Q: A tyrosine in one of the target's loops has both CDR1 and CDR3 of a nanobody gathered around it. The target is an intestinal-like fatty acid-binding protein (isoform X2) from Microcaecilia unicolor.

Target sequence: MSFDGTWKVDRSDNYEKFLEKMGVDEEKRKLAAHDNMKLKIKQNGKQFSVHESSVYGSVNYFLDNTFQFEVDIDVLLVGEWTLNGAKMEGEFTRQDNKKVLKTTREIVGGELVQTYLYEGVKATRIFKRE

Starting nanobody: QVQLVETGGGLVQAGGSLRLSCATSGFNIALLRSGWYRQAPGKERELVASITSGGTINYADSVKGRFTISRDNAKNTISLEMNSLKPDDTAVYYCNIGGGPFRPRLNWGQGTQVTVSS

Structure prediction before any mutation:
């Protein structure tokens, strides 16, 4: 209920620098910064179903403790999400170097705010409800 | 849901050739890293070959010079040409696609069985 809805990325802060710290090359960082991300979220208690569409295509997934992302085809982040009140908090360890990504999702002022923290670099992506 | 469908497997004699194909839908594979993997009975799944969005190709040492990965963006297909096959190449072969930054890897498909007899 709290996170339910269709959310469209509106703006980002420091996202390309965060991606650079994560090891994403320049061409991919620029693409990611303009990916037209849309999230359709259904929340059932502490479980979240997400339909995601972007310039990369569309996928469905659950928010769980296993993520893969394009730094390298075999780079794996492993961790868990915790719902603390109205705030989702995630802590994930990169399996290739054991460094930690901390991320959150929270509704602030009617907007979905996603934050990222990796090796001292912070970024945000803000989504508006459609 | 997005689909990955592997085809082209079969039974072949040592020294023979096969061409595997991965049909994809729902992705812009020109923008994503793609790969072929294999899993033999009792072993962990291993990367065989990968191709990045920029066209950089990597192969496992065990298949270098014998296997060729390719991508046809117009047909949304990823292929693996396998030559000089050995019994040790016997495995179920899978394709997969990276989802971009912070997107999960796709669920594995059924794969396609490759069996190389001596």
């Amino acid at each position: 209920m709290s996170f339910d809805g269709t959310w469209k990325v509106d703006r980002s802060d420091n996202y390309e620098k965060f991606l650079e710290k994560m090891g994403v090359d320049e061409e991919k960082r620029k693409l990611a910064a303009h990916d037209n991300m849309k999230l359709k979220i259904k929340q059932n208690g502490k479980q979240f179903s997400v339909h995601e569409s972007s310039v990369y295509g569309s996928v469905n997934y659950f928010l769980d403790n296993t993520f893969q992302f394009e730094v390298d085809i075999d780079v794996l982040l492993v961790g868990e999400w915790t719902l603390n009140g109205a705030k989702m908090e995630g802590e994930f360890t990169r399996q290739d170097n054991k460094k930690v990504l901390k991320t959150t999702r929270e509704i602030v002022g009617g907007e979905l705010v996603q934050t990222y923290l990796y090796e001292g670099v912070k970024a945000t992506r803000i989504f508006k409800r459609e | 849901q997005v689909q990955l469908v592997e085809t082209g497997g079969g039974l072949v004699q040592a020294g023979g050739s096969l061409r595997l194909s991965c049909a994809t839908s729902g992705f812009n594979i020109a923008l994503l890293r793609s790969g072929w993997y294999r899993q033999a009975p009792g072993k962990e799944r291993e990367l065989v070959a990968s191709i990045t969005s920029g066209g950089t190709i990597n192969y496992a040492d065990s298949v270098k010079g014998r296997f060729t990965i390719s991508r046809d963006n117009a047909k949304n297909t990823i292929s693996l040409e396998m030559n000089s096959l050995k019994p040790d190449d016997t495995a179920v072969y899978y394709c997969n696609i990276g989802g971009g930054p912070f997107r999960p890897r796709l669920n594995w498909g059924q794969g396609t069985q490759v069996t190389v007899s001596s």

How do they meet?

A: All structures and binding outcomes here are computed predictions, not measurements. Numbering runs sequentially along each chain. That tyrosine, target Y56, touches binder N28, L32, P101 and R103. Binder F102 lies against target F18, L19 and M22, while binder R33 and R103 pair with acidic side chains.

Q: What does G26I/R33A/S53Y do to the starting design?

A: Predicted affinity is about unchanged. In CDR1, I26 loses glycine's backbone hydrogen bond to target S58, and A33 gives up salt bridges to target E70 and D72. In CDR2, Y53 gains contact with target E27 and L31, perhaps compensating. The starting design remains the running best.

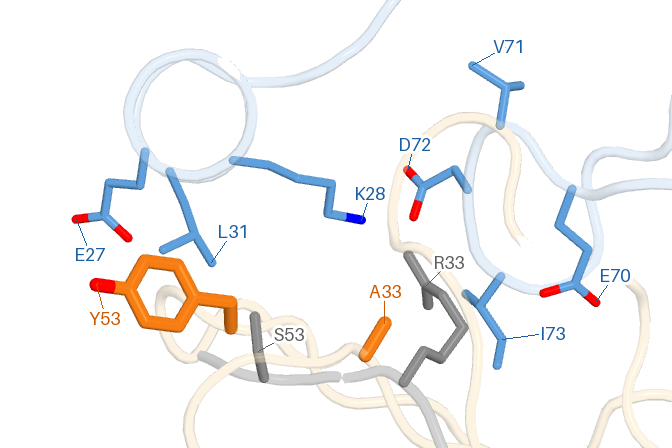
R33A and S53Y near target E27, L31, E70 and D72, with old side chains gray, new ones orange and target residues blue. Here and below, any dashes link polar atoms that lie close in one sampled model; the description keeps to bonds found in a majority of the models.

Q: And F27H/R33Q/R103K?

A: This variant is predicted to be severely damaging. It alters F27's contact with target V59, R33's salt bridges and R103's pairing with target E52. No reliable pose emerges, so the cause is unresolved.

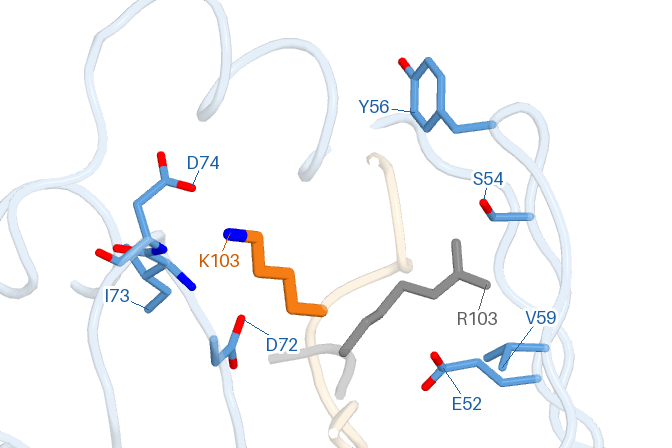
R103K near target E52, S54 and Y56.

Q: What about G100F/R105G, in CDR3?

A: The pair is predicted to be tolerated, without gain. F100 rests on target V24, A32 and Y56, which glycine scarcely reached, and G105 trades arginine's hydrogen bond to target I73 for a backbone bond to Q68. Binder R103 loses its salt bridge, possibly offsetting the added packing.

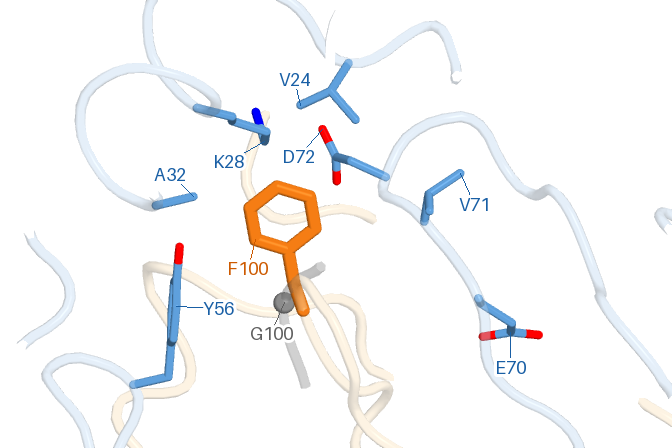
G100F near target V24, A32 and Y56.

Q: How does S53P/F102L fare?

A: It is predicted to bind more tightly and becomes the running best. Position 53 goes from grazing target K28 to no lasting contact. L102 keeps phenylalanine's contact with target F18, adds F69 and forms a backbone hydrogen bond with E70. That suggests better seating of CDR3, though neither substitution is tested alone.

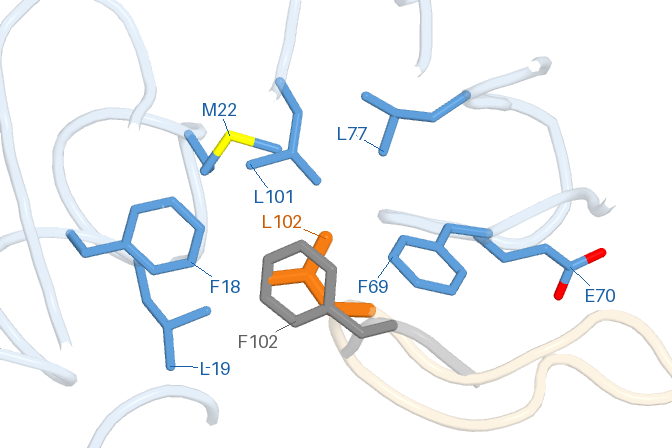
F102L near target F18, F69 and E70.

Q: What does F27L do on that background?

A: It is expected to enhance affinity and is carried forward. Both side chains only brush target Y56, G57 and S58, so local contacts don't explain it. The effect may be indirect, since binder L102 gains contact with target Y116, and binder R105 with target Q68.

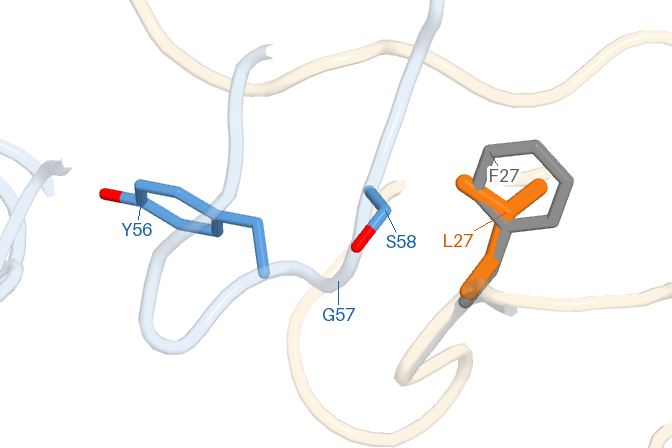
F27L beside target Y56, G57 and S58.

Q: And G100F by itself?

A: The variant is predicted to bind more weakly than the running best. The ring packs against target Y56, which glycine hardly touched, but binder R103 loses its bonds to target E52 and S54, and binder L102 leaves target L19. Here the bulk seems to unsettle its neighbours.

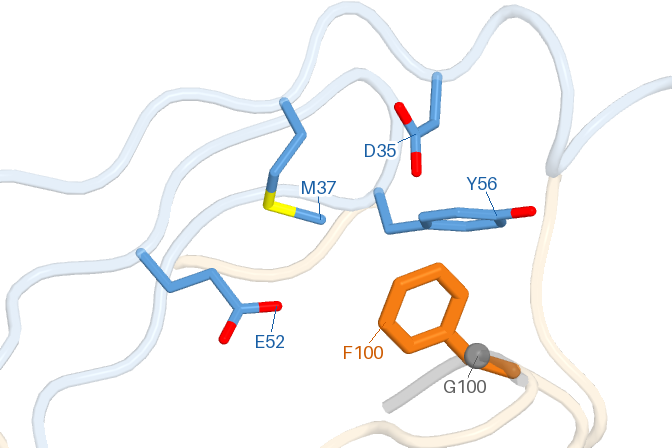
G100F near target M37, E52 and Y56.

Q: What happens with G26P?

A: A sharp drop in affinity is expected, and no dependable pose is found. G26 forms a backbone hydrogen bond with target S58. Proline lacks an amide hydrogen and restricts the backbone, so it may distort this stretch more than isoleucine did.

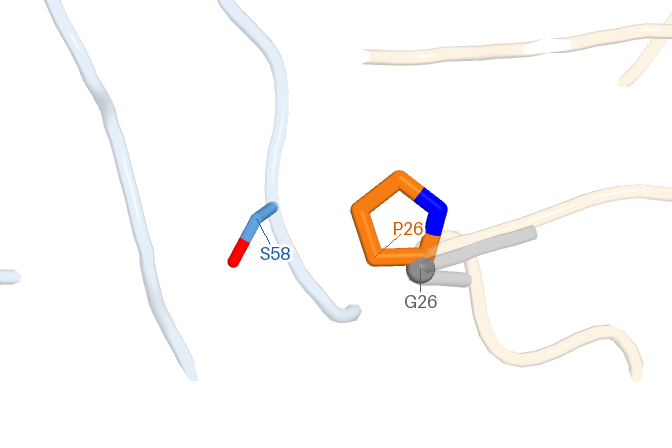
G26P laid onto the earlier design's pose, beside target S58.

Q: What about L27F/G98F/R103H?

A: Together they are predicted to be harmful. F98 adds packing on target E70, V71 and D72, but H103 has a hydrogen bond to target E52 where arginine also had a salt bridge. Position 27 stays peripheral, yet reverses an earlier predicted gain, so blame cannot be assigned.

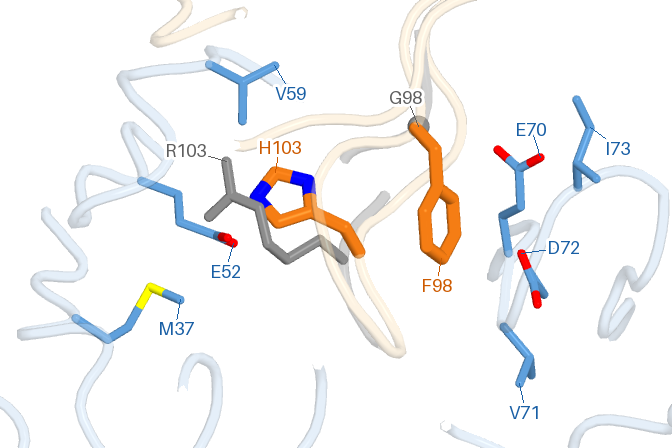
R103H and G98F near target E52, V59, E70 and D72.

Q: And R105T?

A: This substitution is expected to reduce affinity. In the running best, R105 lies along target Q68, E70 and L76 and forms a salt bridge with E70. Short, neutral threonine only skims E70. Arginine lacked that bridge in the starting design, which may be why glycine was tolerated there.

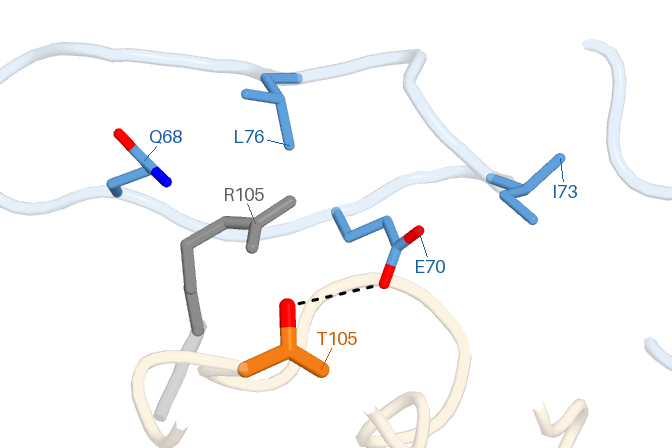
R105T near target Q68, E70 and L76.

Q: How does G54S/G98R/G100F compare?

A: It is predicted to be advantageous and becomes the running best. Position 54 makes no lasting contact before or after. R98 bridges to target E70 and D74, beyond glycine's reach, while F100 covers target Y56 and V59. Since G100F alone was predicted to be harmful, its value may depend on its companions.

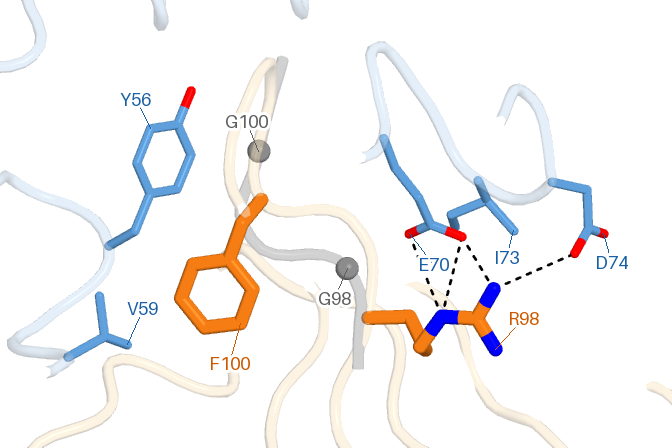
G100F and G98R near target Y56, V59, E70 and D74.

Q: What follows from R98H/R103Y?

A: Weaker binding is predicted. H98 hydrogen-bonds to target E70 but loses arginine's salt bridges. Y103 keeps the backbone bond to E70 and touches target V59, yet cannot pair by charge with E52. The acidic surface probably prefers positive partners.

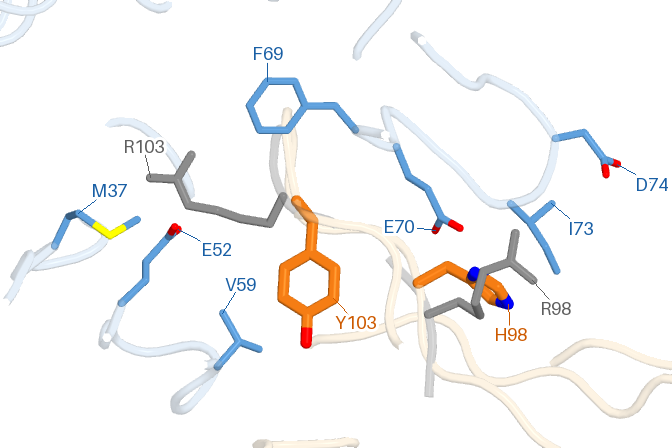
R103Y and R98H near target E52, V59, E70 and D74.

Q: And R105H?

A: It is predicted to be strongly damaging. Histidine makes a backbone bond with target Q68 but gives up the salt bridge and packing with E70, and binder F100 loses target V59. As with threonine, the missing long, charged side chain is a likely cause.

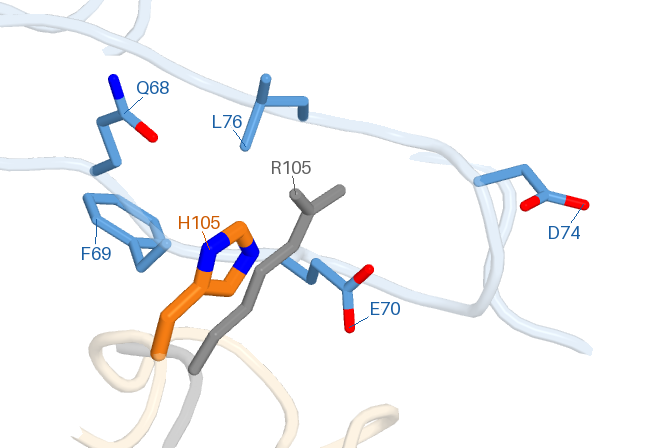
R105H near target Q68 and E70.

Q: What about G26L/F100L?

A: This pair is expected to reduce affinity. L26 retains the backbone bond to target S58, but binder Q3 and N28 lose hydrogen bonds to the target backbone nearby. L100 keeps target Y56 without reaching V59 as phenylalanine did. Either substitution could be responsible.

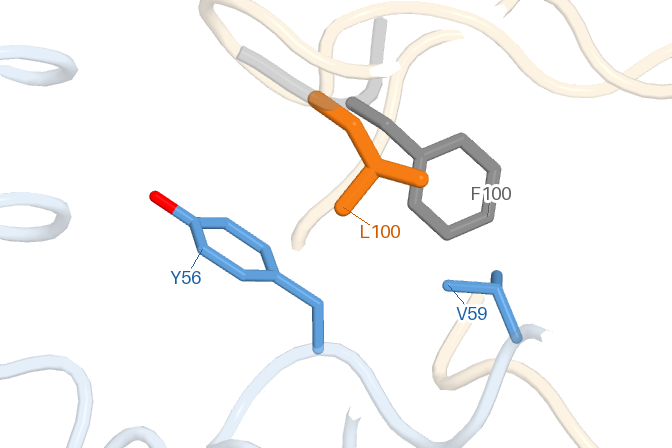
F100L near target Y56 and V59.

Q: How does L32G/L102N/R105K do?

A: It is predicted to bind far more weakly, with no trustworthy pose. Glycine removes the side chain resting on target Y56, asparagine brings polarity to a site lined by target Y15, F18, F69 and V71, and lysine alters the partner of target E70. Lost hydrophobic packing is plausible but not isolated.

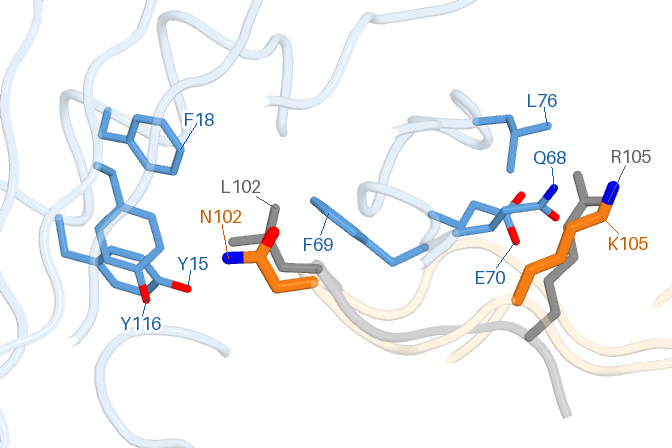
L102N and R105K near target Y15, F18, F69 and E70.

Q: And R33W/L102W?

A: The combination is predicted to be harmless, but no improvement, so it is not kept. W33 touches target I73 as arginine did. W102 keeps the backbone bond to target E70, hydrogen-bonds to Y15 and extends to L19 and M22. The site evidently has room, though extra contact brings no net predicted gain.

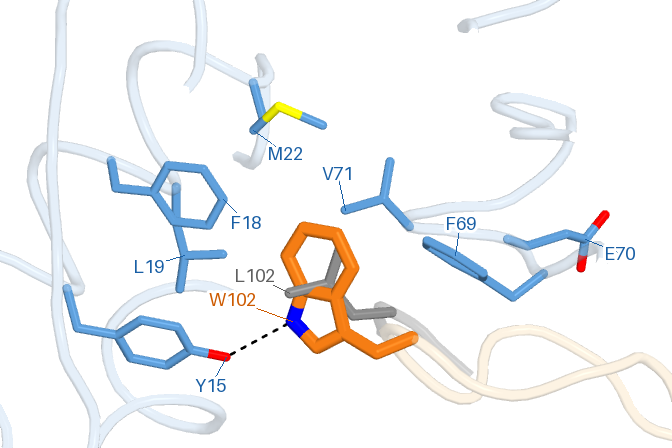
L102W among target Y15, F18, L19, M22 and F69.

Q: Which design is best overall?

A: The one carrying F27L/S53P/G54S/G98R/G100F/F102L, which is predicted to bind far more tightly than the start, with a confidently modelled interface.

Final nanobody: QVQLVETGGGLVQAGGSLRLSCATSGLNIALLRSGWYRQAPGKERELVASITPSGTINYADSVKGRFTISRDNAKNTISLEMNSLKPDDTAVYYCNIRGFPLRPRLNWGQGTQVTVSS

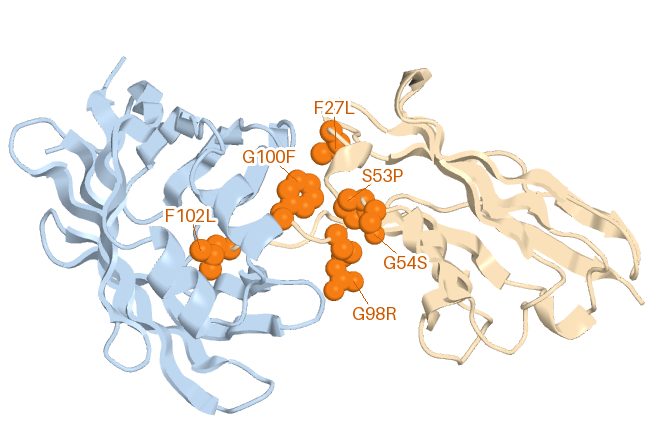
The final complex, with the target pale blue, the binder pale orange and side chains differing from the start as orange spheres.

Q: What does this target want from a binder?

A: The predictions favor a CDR3 that combines hydrophobic packing with positive charge. Binder position 102 suits leucine, or tolerates tryptophan, against target Y15, F18, F69 and V71, and the backbones of 102 and 103 bond to target E70. Arginines at binder 98, 103 and 105 meet target E52, E70 and D74, with the clearest evidence for 105.

Around target Y56, the favored design keeps binder N28, L32 and P101, with F100 helpful, if at all, only in combination. In CDR1, the predictions prefer leucine to phenylalanine at 27 and retain glycine at 26, beside target S58. They argue against proline at 26 and threonine or histidine at 105, and, less certainly, against a polar residue at 102 or uncharged ones at 98 and 103.